# Fitting a nanobody to a DUF1934 protein, swap by swap

The surface this nanobody covers is built mostly from beta strands, lined with hydrophobic side chains and bordered by loops carrying aromatic and acidic residues. It belongs to a DUF1934 domain-containing protein from Lachnospiraceae. Every structure and outcome here is a computed prediction, with no lab measurement behind it.

Target: MTKEVLVSVRGLQFVDSEVSQAASDEELDQIETICPGEYYYRNNAHYILYEENMEEVDEPVSNMIKLRDKEFCLWKKGPVNVQMVFSEGKKTMTDYFTPFGNILIAMDTREVCVTESEDCIKIHISYGLEANYQFIADCSITIEIKSLAQK

Starting nanobody: QVQLQESGGGLVQAGGSLRLSCTTSGRTRGIIATSWFRQAPGEEREFVGAISSFDGKLYYADSVKGRFTISRDNAKNTFYLQMNSLKTEDTAVYYCAALGLRFPGLSIYDDYYWGQGTQVTVSS

Numbering is sequential along each chain, not by an antibody scheme. Initially, the binder's third binding loop, CDR3, supplies most contacts, while its A33, F47, A50 and Y59 gather around target F100. Each step edits the best design so far, called the reference.

## Step 1: A33I, R102N, P104M, G105Y

These swaps loosen the binder's predicted hold. In the reference, binder A33 rests on target F100, R102 pairs with target D29, P104 nestles against target M84 and Y96, and G105's backbone hydrogen-bonds to target K76. The variant cannot be placed reliably, so crowding by the larger side chains is only a guess.

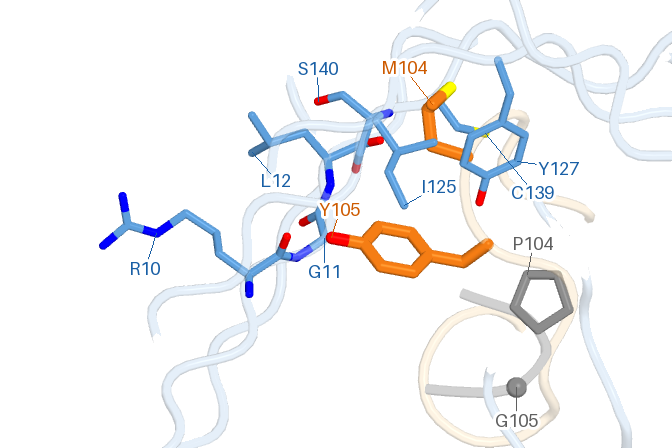
P104M and G105Y overlaid on the reference pose, with old side chains gray, new ones orange and target residues, including G11 and Y127, blue. These views use one predicted model apiece and draw its polar contacts as dashes; a bond that most other predictions lack is treated as absent in the text.

## Step 2: R29W, A50Y, F54N, R102L

This version is predicted to bind far more loosely. The original residues meet target V15, F100, N132 and D29, respectively. A tyrosine may not fit where alanine sits against F100, but no trustworthy pose emerges to show it.

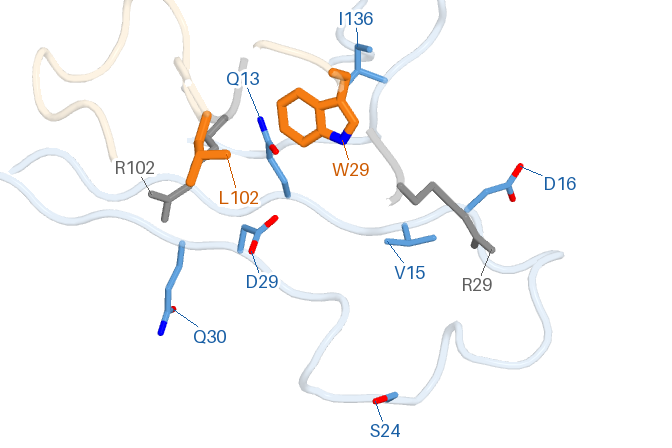
R102L and R29W with target Q13, V15 and D29.

## Step 3: R27G, F54R, L101G, Y112F

Together these weaken predicted binding. Binder R27 and Y112 only graze the target in the reference, whereas F54 lies against target A131, N132 and Q134, and L101 against target Y96 and I105. Losing that packing is a plausible cost, though the variant's placement is uncertain.

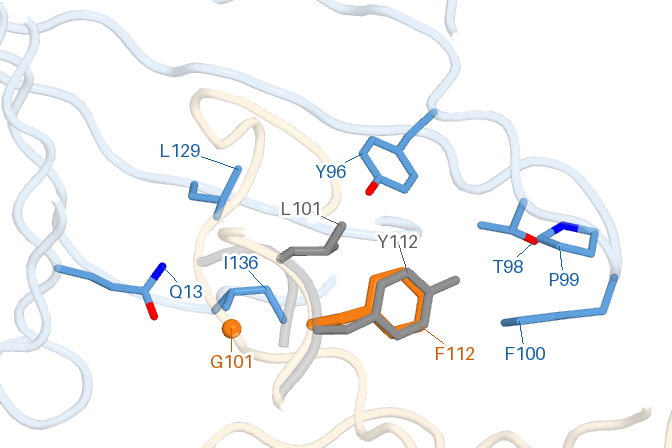
L101G and Y112F overlaid on the reference pose, with target Q13, Y96 and F100.

## Step 4: R27K, S35E

For this variant, the modelled interface binds about as well as before. Binder position 27 brushes target E27 instead of V15, and position 35 still skims target F100. The pose shifts, drawing the binder's framework off target P99 while its R29 gains target F135 and I136, perhaps an even trade. The reference stays.

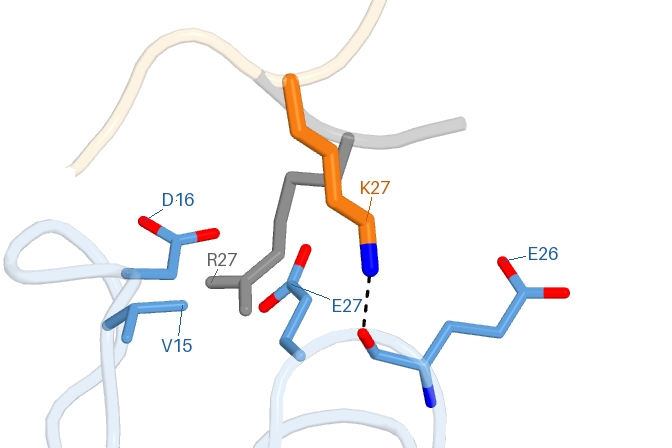
R27K with target V15 and E27.

## Step 5: R29N, G100A, R102K, Y109W

After these swaps, expected affinity roughly matches the reference, which is kept. Binder N29 still meets target V15, but A100, K102 and W109 find no lasting partner. The salt bridge from binder R102 to target D29 therefore looks dispensable, as does Y109's packing around target M54.

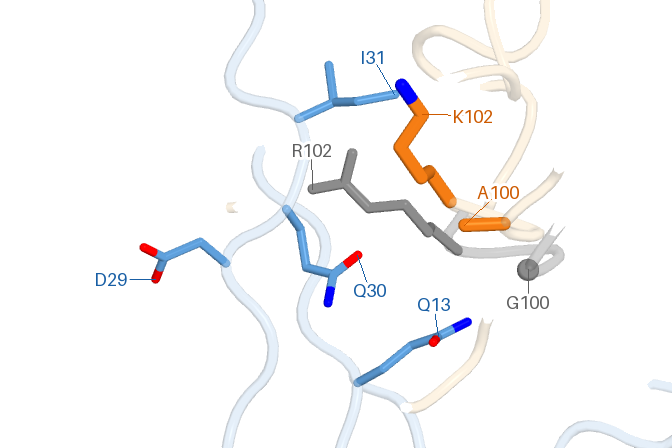
R102K and G100A with target Q13, D29 and I31.

## Step 6: R27K, Y59I, R102N, L106Q

The predicted effect is a looser hold. Binder Y59 had leaned on target F100, and L106 on target V9 and I141. Polar glutamine probably suits that greasy patch poorly, but without a dependable pose the blame cannot be assigned.

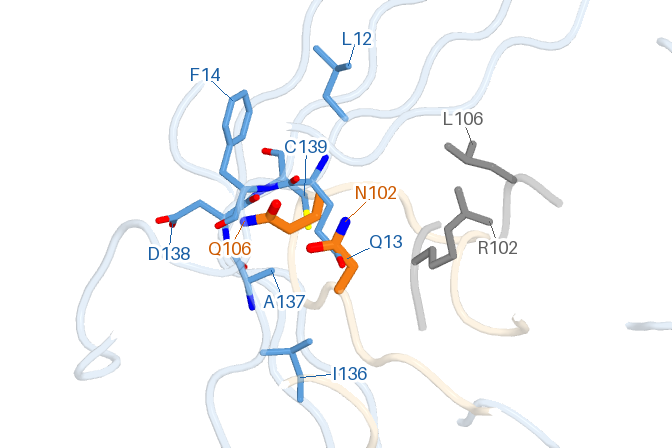
L106Q and R102N overlaid on the reference pose, with target Q13, F14 and I136.

## Step 7: R27N, Y109F

With this pair, the nanobody is predicted to bind much like the reference. Binder N27 gives up a faint touch on target V15, while F109 keeps target M54 but loses E56 and V57. The tyrosine hydroxyl seems to matter little here. Neither swap is kept.

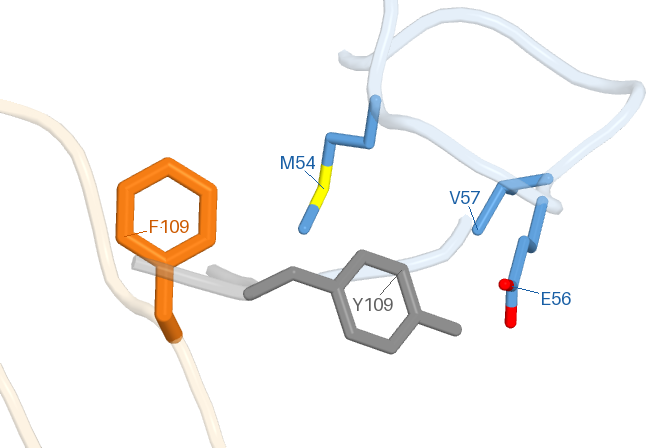
Y109F with target M54, E56 and V57.

## Step 8: L99Y, R102K

These two strengthen predicted binding greatly, and the variant becomes the reference. Where binder L99 only skimmed the surface, Y99 settles against target P99 and F100, both good partners for an aromatic ring. Binder K102 lets go of target Q13 and D29, but in a shifted pose the binder's F103 and R27 take over those bonds, and framework contacts fall away. The tyrosine is a tempting explanation, though neither swap is tested alone.

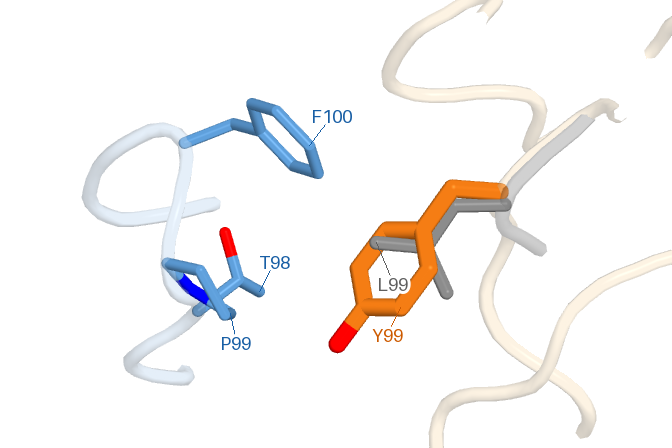
L99Y with target T98, P99 and F100, the old binder overlaid on the new pose.

## Step 9: R27K, P104V, L106Y, Y112F

This variant's interface is computed to bind far worse. Binder L106 had occupied a hydrophobic pocket formed by target V9, F72, L74, F86, I141 and I143. Tyrosine hydrogen-bonds to target Y50 and E52 but abandons F72, F86 and I143, apparently a poor exchange. Binder K27 also loses the salt bridge to target D29, and position 104 moves from target I31 to M54.

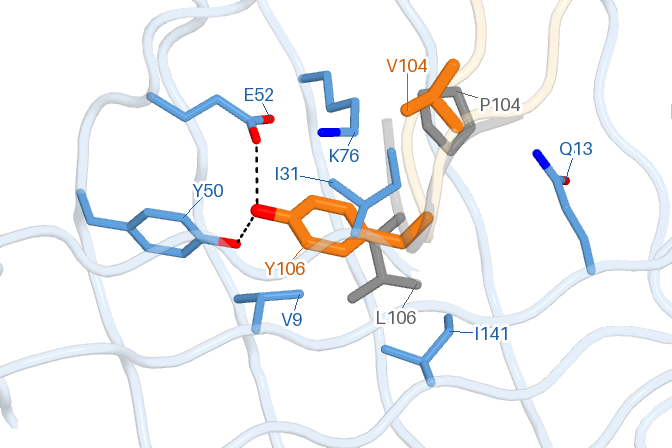
L106Y and P104V with target V9, I31, Y50 and E52.

## Step 10: R29F, S107H

After this pair, the binder shows a predicted loss in affinity. Its F29 keeps target I136 and trades F135 for V15, while H107 preserves serine's hydrogen bond to target E52. Binder Y109 slips off target V57, but these modest changes do not clearly explain the loss.

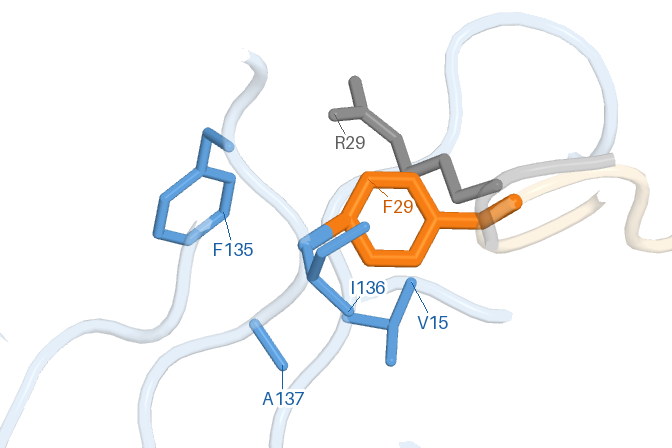
R29F with target V15, F135 and I136.

## Step 11: A33L, Y109F

The modelled hold becomes far looser, and no reliable pose remains. Y109F, beside target M54, was tolerated in step 7, although on an earlier reference. Suspicion thus falls on binder position 33, where leucine, like isoleucine before it, may crowd target F100.

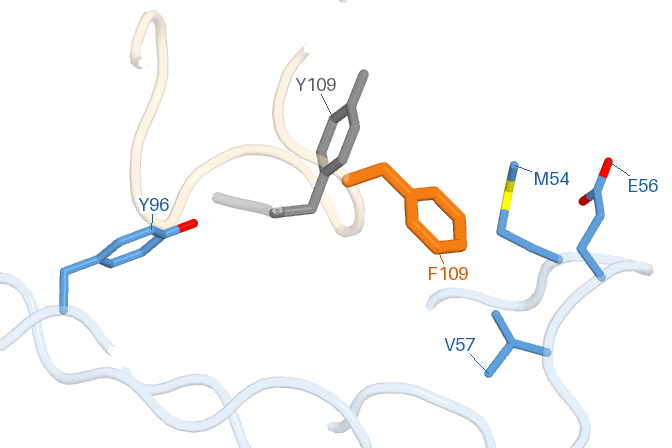
Y109F with target M54, E56, V57 and Y96.

## Step 12: F103H, D110E

This binder is expected to attach more loosely. Its F103 had reached hydrophobic target I105, L129 and I136, whereas the more polar histidine sits over by target G11, Q13 and I31. Binder E110 loses aspartate's hydrogen bonds to target Y96, perhaps because it is too long. Either change could hurt.

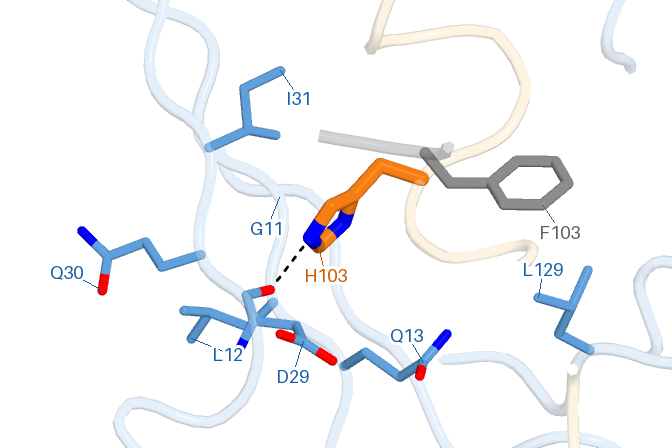
F103H with target Q13, D29, I31 and L129.

## Step 13: F54Y, F103I, Y109W, D110S

This set strengthens predicted binding and is carried forward. Binder Y54 adds target Q134 to its contacts, I103 stays on target L129, W109 covers target M54 and E56, and little S110 retains the hydrogen bonds to target Y96. Elsewhere, binder I108 gains target K76, and Y112 gains target F100. Each swap preserves its site's basic role, and none can be credited separately.

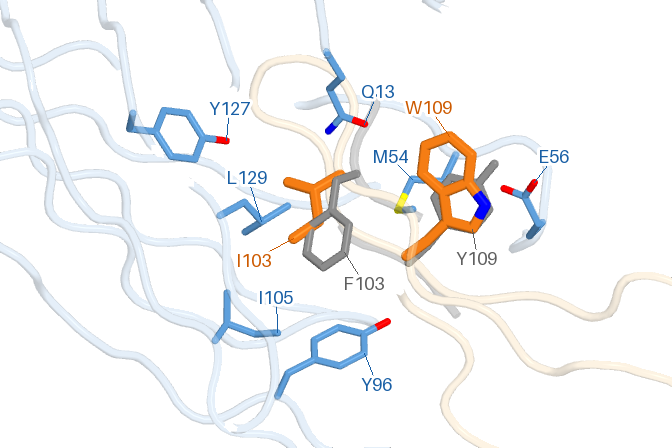
F103I and Y109W with target Q13, M54, E56 and L129.

## Step 14: L101Y, G105W, S107K, I108L

For this variant, modelled binding is far worse. The pose shifts as binder W105 enters the pocket used by L106, which loses target I143. Binder Y101 leaves target Y96 and I105, K107 drops the hydrogen bond to target E52, and L108 exchanges target K76 for V82. The added bulk seems to unseat the loop.

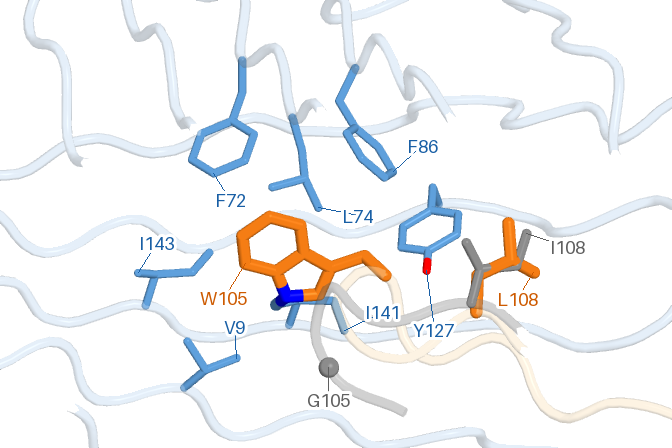
G105W and I108L with target V9, F72 and I143, the old binder overlaid on the new pose.

## Step 15: R27Y, I32L

After these swaps, predicted affinity falls. Binder Y27 keeps target V15 and even adds a hydrogen bond to the backbone of target I136, but L32 loses target F100 while retaining target I103. Isoleucine's branching may fit better, though the contacts leave the cause open.

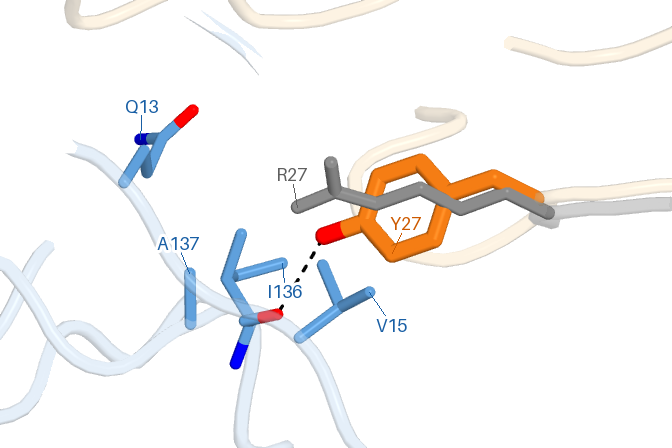
R27Y with target V15 and I136.

## Step 16: S107L, W109K

The computed effect is a far looser hold. Binder L107 cannot make serine's hydrogen bond to target E52 and rests on target I31 instead. Binder K109 leaves target M54 and forms no salt bridge with nearby target E56, while S110 loses part of its grip on target Y96. Opposite charge alone seems a poor substitute for a ring.

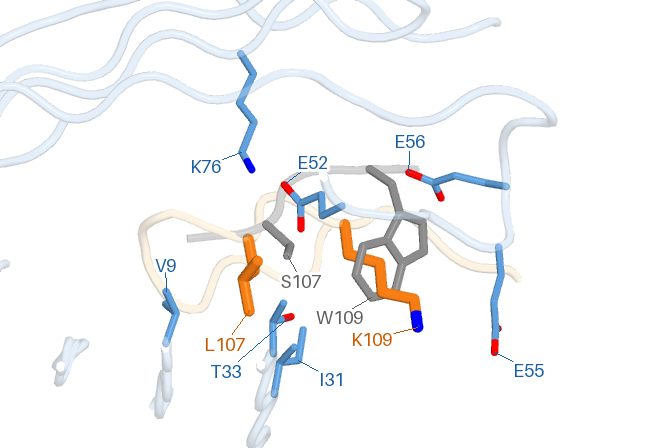
S107L and W109K with target I31, E52 and E56.

## Step 17: Y54W, L101Y, S110E, Y112V

This combination is predicted to bind far more loosely. In the reference, binder Y54 lies by target N132, L101 and S110 engage target Y96, and Y112 meets target F100. There is no credible new pose to read, but tyrosine at 101 and glutamate at 110 each accompanied lost Y96 contacts earlier.

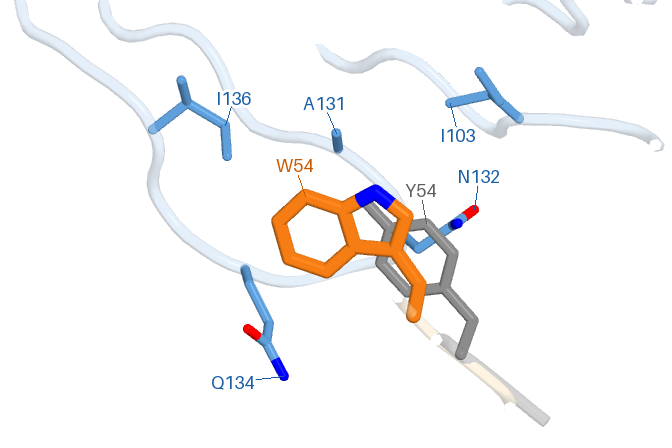
Y54W with target I103, N132 and Q134.

## Step 18: R29D, G30L, S52N, D111I

This variant's interface is predicted to bind better, making it the reference. Binder L30 takes over packing on target I136 as position 29 withdraws. Binder N52 reaches far enough to hydrogen-bond with the backbone of target F100, and I111 leans on target E56. Binder K102 also finds a salt bridge with target E55. The gain belongs to the set as a whole.

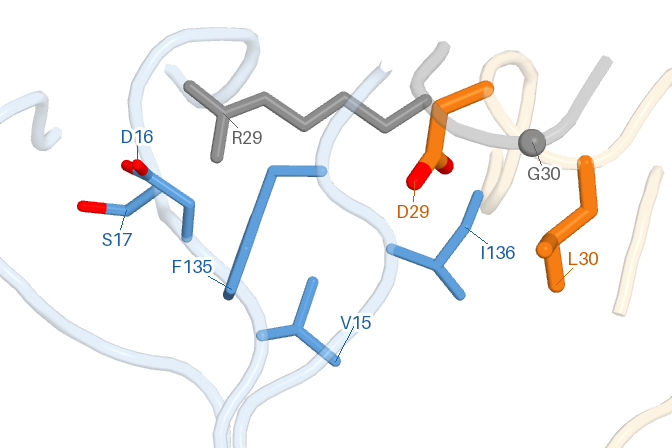
R29D and G30L with target V15, F135 and I136.

## The resulting design

The best design combines the swaps from steps 8, 13 and 18. Its interface is modelled with confidence, and it is predicted to bind far better than the start.

Final nanobody: QVQLQESGGGLVQAGGSLRLSCTTSGRTDLIIATSWFRQAPGEEREFVGAINSYDGKLYYADSVKGRFTISRDNAKNTFYLQMNSLKTEDTAVYYCAAYGLKIPGLSIWSIYYWGQGTQVTVSS

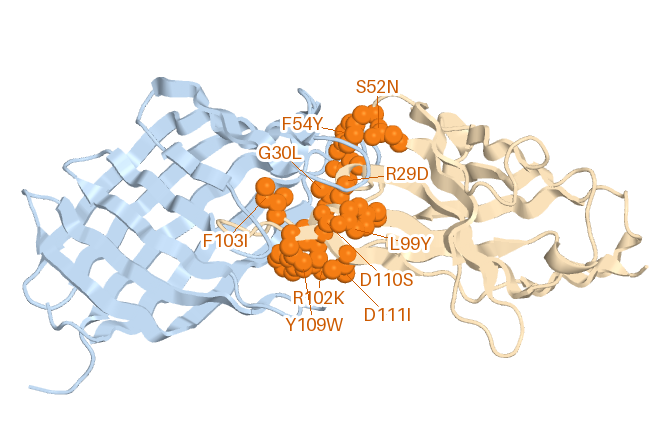
The final complex, with the target pale blue, the binder pale orange and side chains that differ from the start as orange spheres.

## What this target wants

The predictions favor a CDR3 that lays moderately sized hydrophobic side chains on the target's strands: L106 in the pocket around target V9, F72 and I143, I103 on target L129, and L101 and I108 by target Y96. They favor short polar residues at binder 107 and 110, hydrogen-bonding to target E52 and Y96, and an aromatic ring at 109 over target M54.

Around target F100, the preferred binder has tyrosines at 59 and 99, asparagine at 52 and small alanines at 33 and 50. Its I32 and Y54 cover target I103, and L30 covers target I136.

Because the swaps came in groups, these preferences are inferences. They argue against extra bulk at binder 33, 50 and 105, replacing L101 or P104, polar groups at 103 or 106, large side chains at 107, lysine at 109 and glutamate at 110.